# Exploring a minibinder for an amidohydrolase family protein

The target is an amidohydrolase family protein from Lachnospiraceae.

Target sequence: MFWKICEIAAEVSLPLQCHTGMGQVIDTNILQLNNVIKNNPETKFVLLHCGFPWVDDLFSIVDGYPNLYPDLTWLPILSYTASKRVMHQLIEMSQIDKICWGCDTWTVEESYGSLLEFRFSLCSVLREKIEDGYLSVNNAKDIIDKILFDNAGKIYV

Starting binder sequence: RLSKDRIRKALKLLRVIKAEFGDDDDDDDDPDDFDNADFALALQVDMASLNTDDPKDVDVKVVLIPANGAPPSPPISISRAIEILERLLNS

Co-folded model of the target and the binder:
């Protein structure tokens, strides 16, 4: 039955947002979706919460699937450390074009707080990578433009 | 931007989802920013709700994403999404 939802999403070109992870709910880690993602390549899968706390599942498959999009909307609020780790590693894995924010449910109050936390985390990550010599300032500006502005337009057409 | 053809196609498929899967009657919100077709659509599913043998237990919602950069709506029921899209198609 979930495969039917995936087929419908692909037919209308609607991204499919999946609430993933969140600790004590068993079988919500991202690897549980591997077969459905593999077999539905025309479906855009937006992975809400990046499978937190099991974020390593994301890193295991994100490079292999062009239709996989981690969404970090809630991650900075759930864990500042996890949000920075996920941002650092996705940048290092050249997965920046897939990163999105702003696709999950929240109140107006939580939306503003989530945005501030996300910006803070992202700026911290980029500053660290510039100081380390991993990124130029121009590379970091490109990453900001992609993550905060451009990627959503490509995913949600 | 949703064209009328895309709205018709989305309506057809959302009606299939409504017939097969669970649906809430209504949301508290009626987003004013969705009186025109200047938004994108997404489906939202909760992975925790997939651990069931009954399609009616699967939680499927719709998210409306304004083109102007405003925050997305809270997830709305399939029924509410159909109502909004039917209104737009007839405008």
């Amino acid at each position: 039955m979930f495969w039917k939802i995936c087929e419908i999403a692909a037919e209308v070109s609607l991204p499919l947002q999946c609430h993933t992870g969140m600790g004590q709910v068993i079988d919500t880690n991202i690897l549980q979706l591997n077969n459905v993602i593999k077999n539905n390549p025309e479906t855009k899968f937006v992975l809400l919460h990046c499978g937190f706390p099991w974020v390593d599942d994301l890193f295991s498959i994100v490079d292999g699937y062009p239709n996989l999009y981690p969404d970090l909307t809630w991650l900075p609020i759930l864990s500042y450390t996890a949000s920075k780790r996920v941002m650092h590693q996705l940048i290092e894995m050249s997965q920046i074009d897939k990163i999105c924010w702003g696709c999950d449910t929240w109140t107006v109050e939580e939306s503003y707080g989530s945005l501030l936390e996300f910006r803070f985390s992202l700026c911290s990550v980029l500053r660290e990578k510039i100081e380390d010599g991993y990124l130029s300032v121009n590379n970091a500006k490109d990453i900001i433009d992609k993550i905060l502005f451009d990627n959503a337009g490509k995913i949600y057409v | 931007r949703l064209s009328k053809d895309r709205i018709r196609k989305a309506l057809k498929l959302l009606r299939v989802i409504k017939a097969e899967f669970g649906d809430d009657d209504d949301d508290d919100d009626d987003p004013d920013d969705f009186d025109n077709a200047d938004f994108a659509l997404a489906l939202q599913v909760d992975m925790a709700s997939l651990n069931t043998d009954d399609p009616k237990d699967v939680d499927v919602k719709v998210v409306l994403i304004p083109a102007n950069g405003a925050p997305p709506s809270p997830p709305i029921s399939i029924s509410r999404a159909i109502e909004i899209l039917e209104r737009l198609l007839n405008s």

All structures and effects described here are computational predictions of the binding interface, not measurements.

## Lys9 to Phe

Does changing the binder's Lys9 to Phe affect how it binds the target?

Result: It seems to, as predicted binding weakens.

Lys9, in the first helix, lies against the target's Glu11 and hydrogen bonds to its backbone. Phe cannot make that bond and leans on the target's Val12 instead. Two other contacts, binder Arg6 to target Ser13 and binder Leu13 to target Ile8, also disappear, suggesting that the ring unsettles the helix. Lys9 stays.

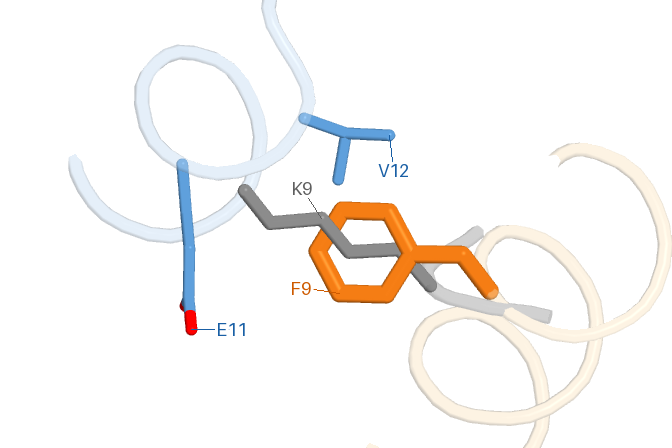
Binder Lys9 to Phe beside target Glu11 and Val12, with the old side chain gray, the new one orange and target residues blue. Here and below, any dashes link polar atoms that lie close in one sampled model; the text counts only contacts that most of the models share.

## Ala42 to Met

Does Ala42 to Met make the binder less effective?

Result: Yes, it is predicted to be far less effective.

Ala42 sits in the binder's first strand, nestled against the target's Pro15, Gln17 and Tyr156. With Met, no reliable bound arrangement emerges, so there are no new contacts to inspect. The longer side chain probably lacks room. Ala42 is kept.

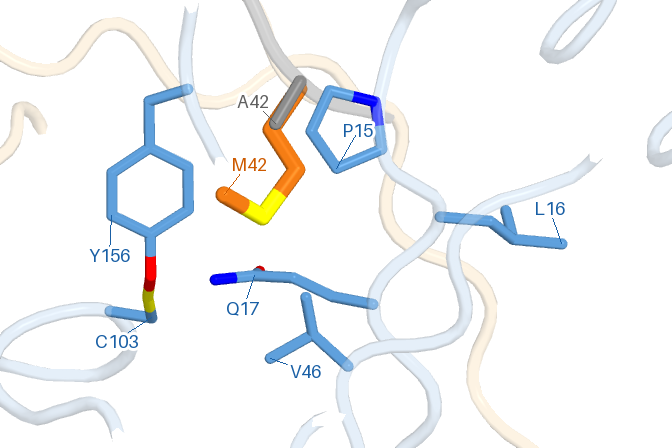
Binder Ala42 to Met near target Pro15, Gln17 and Tyr156.

## Leu43 to Tyr

Would Leu43 to Tyr hurt the binder's grip?

Result: Yes, it is expected to weaken binding severely.

The backbone of Leu43 hydrogen bonds to the target's Pro15 and Gln17, pairing the binder's first strand with a target strand. Its side chain meets the target's nonpolar Ala9 and Leu14. The Tyr variant cannot be placed on the target with confidence, perhaps because a rigid ring with a polar tip fits this space poorly. Leu43 remains.

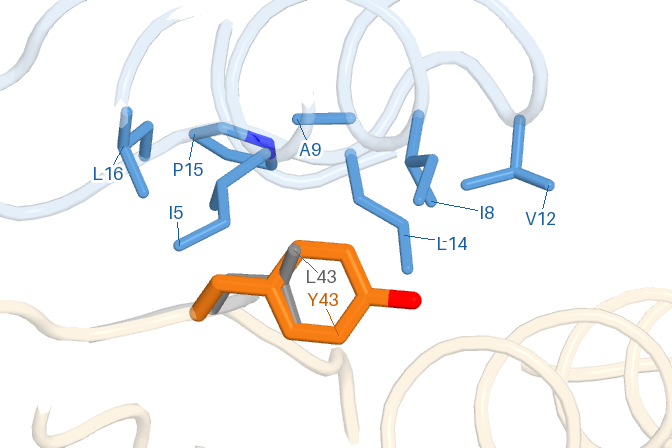
Binder Leu43 to Tyr near target Ala9, Leu14 and Pro15.

## Met47 to Phe and Ile65 to Phe

Does combining Met47 to Phe with Ile65 to Phe enhance affinity over the best design so far?

Result: No, predicted affinity is diminished.

Met47, in the loop after the binder's first strand, makes a backbone hydrogen bond with the target's His19 and rests against that residue, Thr20, Thr28 and Leu33. Phe47 keeps only Leu33 and adds the target's Phe2. In the binder's second strand, Phe65 retains Ile65's contact with target Tyr156 and adds Cys103. A poorer fit at position 47 is plausible, but either edit could be responsible. Both are dropped.

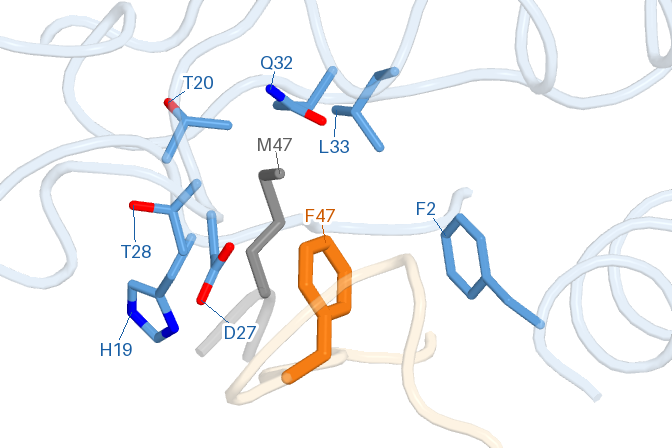
Binder Met47 to Phe among target Phe2, His19, Thr20, Thr28 and Leu33.

## Leu43 to Met

If Leu43 to Met were the only difference from the best design so far, would binding remain the same?

Result: Yes, computed binding is about the same.

Like Leu, Met contacts the target's Ala9 and Leu14 and preserves both backbone bonds. A flexible, nonpolar chain of similar size apparently fits where Tyr does not. With no clear gain, Leu43 stays.

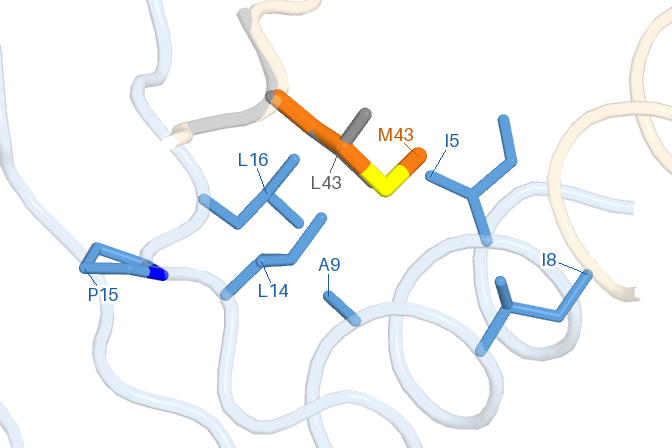
Binder Leu43 to Met near target Ala9, Leu14 and Pro15.

## Leu43 to Thr and Ala48 to Phe

How does Leu43 to Thr, together with Ala48 to Phe, rate as a change to binding?

Result: Most likely harmful, according to the prediction.

Thr43 keeps the strand pairing and adds a hydrogen bond to the backbone of target Pro15, but no longer reaches Ala9 or Leu14. The binder's loop residue Ala48 only grazes target Val25 and Thr28, whereas Phe48 rests on Gln24. Binder Met47 also loses its backbone bond to target His19. Thr may be too short and polar for position 43, although the edits are not tested separately. Neither is kept.

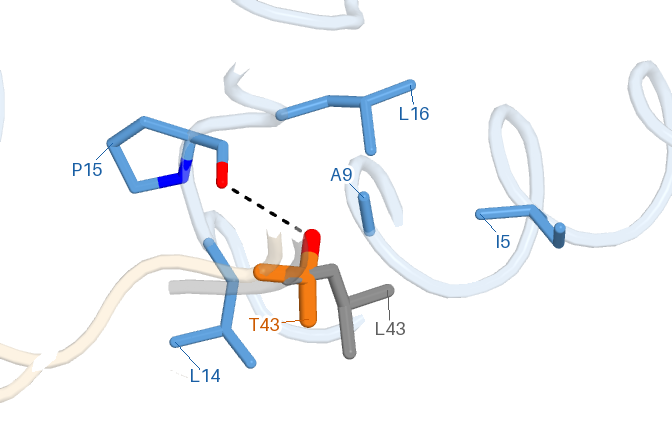
Binder Leu43 to Thr near target Ala9, Leu14 and Pro15.

## Pro74 to Leu

Does Pro74 to Leu affect how the binder binds?

Result: It doesn't appear to in the prediction.

Pro74, in a binder loop, has no consistent contact with the target. Leu reaches the target's Trp106, a reasonable nonpolar partner, but the added contact brings no clear benefit. Pro74 stays.

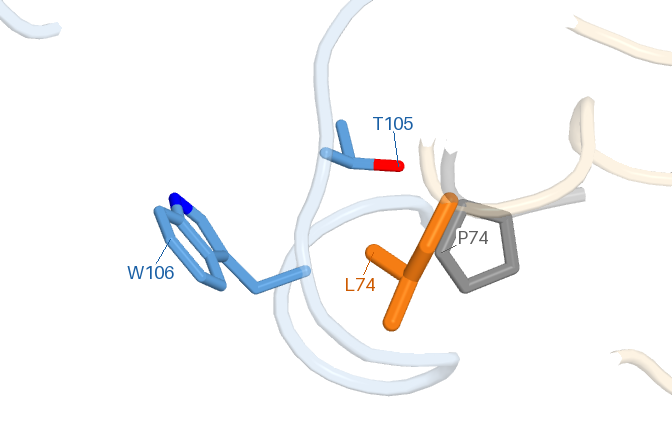
Binder Pro74 to Leu beside target Thr105 and Trp106.

## Phe21 to Tyr

Does Phe21 to Tyr leave the binder less effective?

Result: No, it is modelled as about equally effective.

Phe21, just past the binder's first helix, lies against the target's Met1 and Ile5. Tyr keeps Ile5 and exchanges Met1 for Lys4. The ring probably does similar work with or without a hydroxyl. Phe21 is retained.

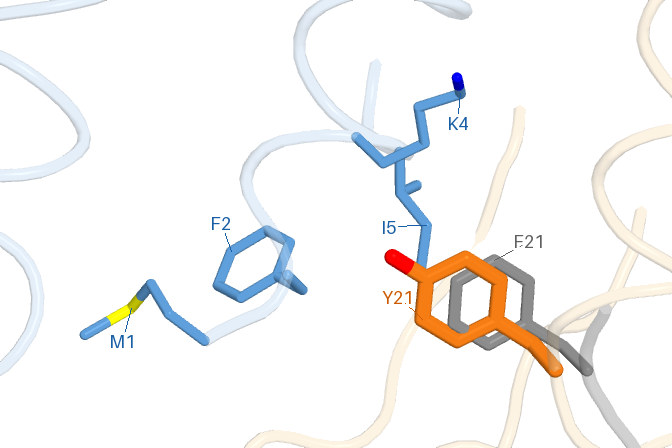
Binder Phe21 to Tyr near target Met1, Lys4 and Ile5.

## Val63 to Ile

Would Val63 to Ile loosen the binder's hold?

Result: No, predicted binding holds steady.

Val63, in the binder's second strand, only brushes the target's Gln17. Ile brushes Gln17 and Cys103, so its extra carbon seems to add little real packing. The edit is not adopted.

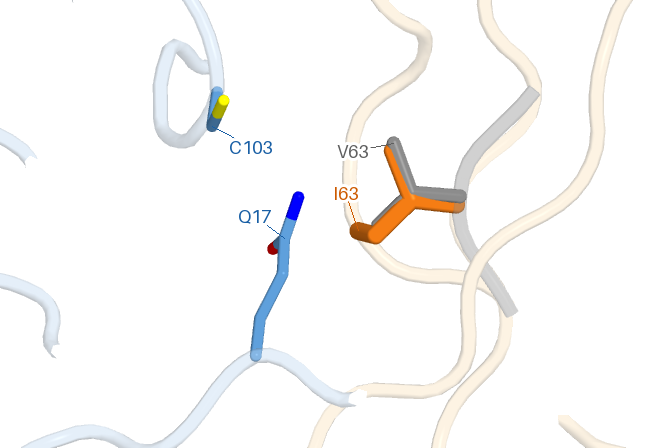
Binder Val63 to Ile near target Gln17 and Cys103.

## Asp46 to Ser

Does Asp46 to Ser raise affinity above that of the best design so far?

Result: No, computed affinity is comparable.

Asp46 ends the binder's first strand and makes glancing contact with target His19. Ser has an equally faint contact with target Phe2, so the negative charge seems dispensable. Binder Met47 loses its backbone bond to His19, while binder Glu20 gains a salt bridge with target Lys4, and these shifts may offset each other. Asp46 stays.

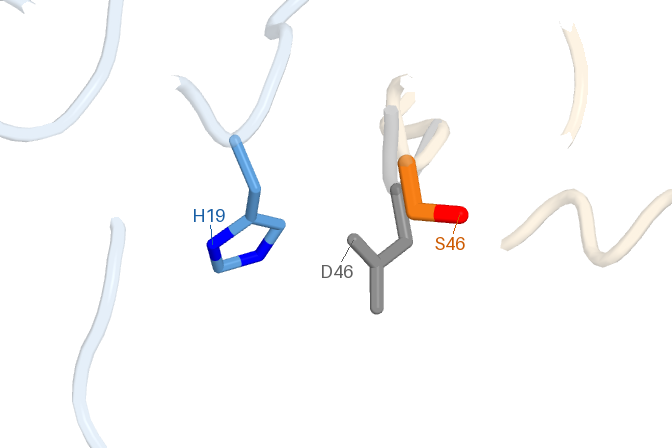
Binder Asp46 to Ser beside target His19.

## Pro75 to Val

With Pro75 to Val as the only change, would binding remain the same?

Result: No, it is predicted to increase.

The binder's loop residue Pro75 has no steady target contact, and Val merely grazes target Trp106. Elsewhere, binder Glu20 forms a salt bridge with target Lys4 and binder Pro71 meets target Ser111, while binder Ala42 loses contact with target Gln17. Both gains also appear with Asp46 to Ser, so the contacts do not fully explain the improvement. Removing proline's backbone constraint may let the loop settle better. This variant becomes the best design so far.

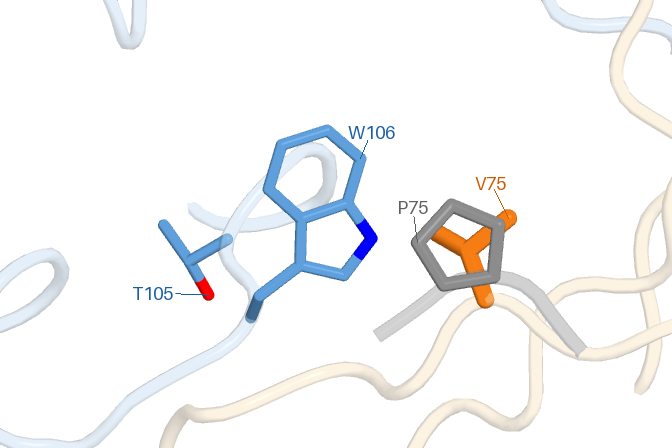
Binder Pro75 to Val beside target Thr105 and Trp106.

## Gln44 to His and Met47 to Lys

How would you rate Gln44 to His combined with Met47 to Lys?

Result: Most likely very harmful to predicted binding.

Gln44, in the binder's first strand, hydrogen bonds to target Gln17 and lies against Gln17, His19 and Leu48. His44 keeps the bond but packs only against His19. Lys47 gives up Met's contacts with target Thr20, Thr28, Gln32 and Leu33, and just skims Gln24. Binder positions 45 and 47 both lose their backbone bonds to target His19.

A charged side chain may be unwelcome at position 47, fraying the strand pairing, though His44 could share the blame. Both edits are discarded.

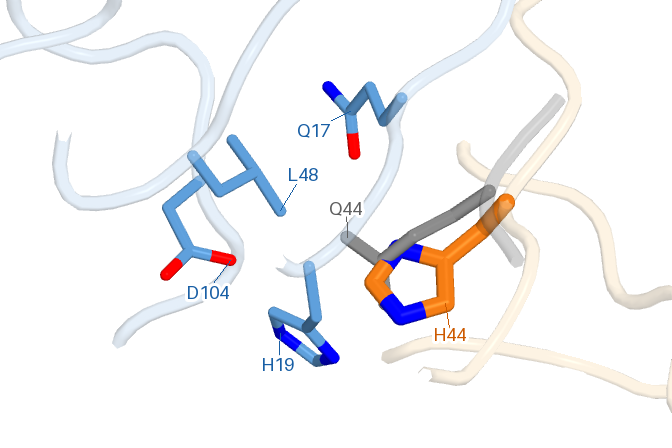
Binder Gln44 to His near target Gln17, His19 and Leu48.

## Thr52 to Val

Does Thr52 to Val make a difference to binding?

Result: It seems to, as predicted binding weakens sharply.

At this binder loop position, Thr and Val both make only slight contact with target Met1, so the contacts do not explain the drop. Val replaces a hydroxyl with a methyl group, and that hydroxyl might help shape the binder's own loop. Thr52 stays.

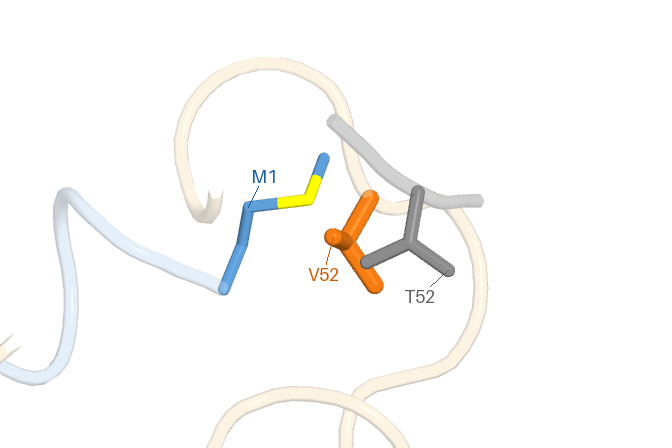
Binder Thr52 to Val beside target Met1.

## Ala10 to Ile and Leu13 to Gln

Do Ala10 to Ile and Leu13 to Gln together make the binder less effective?

Result: No, it is predicted to be more effective.

Both positions lie in the binder's first helix. Ala10 hardly reaches target Val12, whereas the larger Ile packs against target Leu14. Gln13 retains Leu13's contacts with target Ile8 and Val12 but loses Glu11. Binder Ala40 also loses contact with target Tyr156.

Ile may fill a nonpolar gap while Gln tolerates partial exposure to water, but neither edit can be credited alone. Both join Val75 in the best design so far.

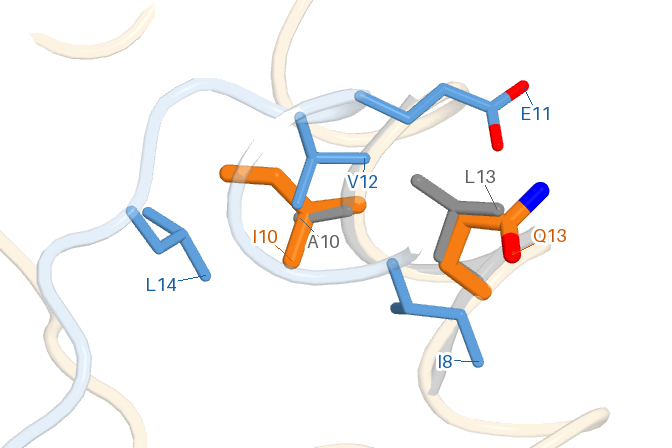
Binder Ala10 to Ile and Leu13 to Gln near target Ile8, Glu11, Val12 and Leu14.

## Met47 to Val and Val63 to Thr

Would Met47 to Val with Val63 to Thr hurt the binder's grip?

Result: No, binding is expected to hold steady.

Val47 preserves the backbone bond to target His19 and the contacts with Thr28 and Leu33, trading packing against Thr20 for His19. Thr63 turns a faint contact with target Gln17 into a hydrogen bond. Both edits may be tolerated, or their effects may cancel. Neither is carried forward.

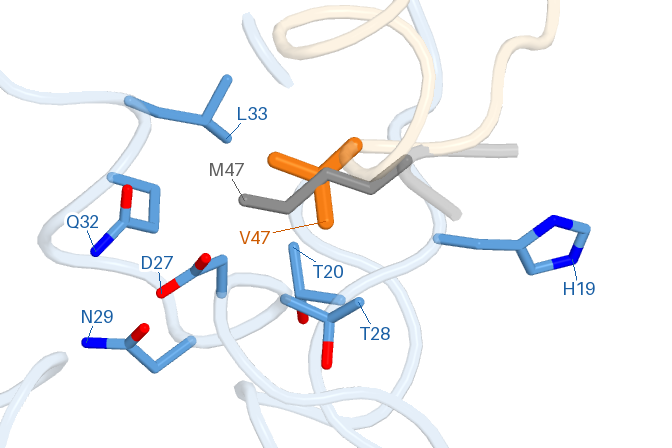
Binder Met47 to Val near target His19, Thr20, Thr28 and Leu33.

## The resulting design

The best design overall carries Ala10 to Ile, Leu13 to Gln and Pro75 to Val. It is predicted to bind far better than the starting binder, with a confidently modelled interface.

Final binder sequence: RLSKDRIRKILKQLRVIKAEFGDDDDDDDDPDDFDNADFALALQVDMASLNTDDPKDVDVKVVLIPANGAPPSPVISISRAIEILERLLNS

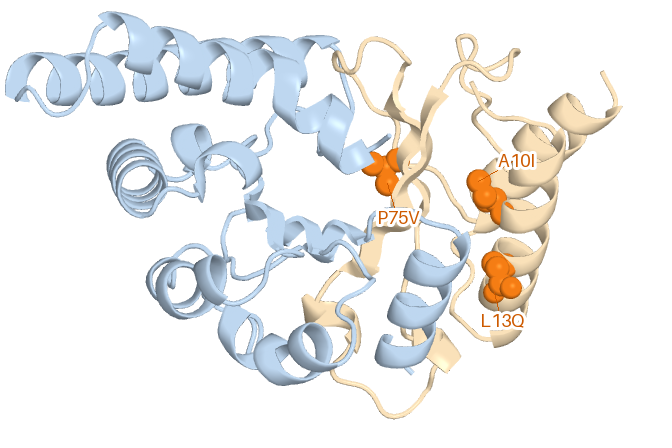
The final complex, with the target pale blue, the binder pale orange and the side chains that differ from the start as orange spheres.

## What this target wants from a binder

The predictions favor a binder strand whose backbone, at positions 43, 45 and 47, pairs with the target's Pro15, Gln17 and His19. Along it, they favor small Ala at 42 and a medium nonpolar residue, Leu or Met, at 43. Binder Gln44 hydrogen bonds to target Gln17, and binder Val45 packs against target Phe2, Ile5, Leu16 and Cys18. Position 47 appears to suit a nonaromatic, nonpolar side chain such as Met or Val, facing target Thr28 and Leu33.

In the binder's helix, the predictions favor Ile10 and Gln13 as a pair against target Ile8, Val12 and Leu14. Binder Arg6 bonds to the backbone of target Val12 and Ser13, and binder Glu20 pairs with target Lys4. Either Phe or Tyr at 21 covers target Ile5. In the loops, Thr is favored over Val at 52, and Val over Pro at 75.

The predictions argue against Phe at 9, Met at 42 and Tyr at 43. Thr at 43 and Phe or Lys at 47 are also suspect, though each is seen only alongside another edit. An extra contact, as with Leu74, does not by itself improve predicted binding.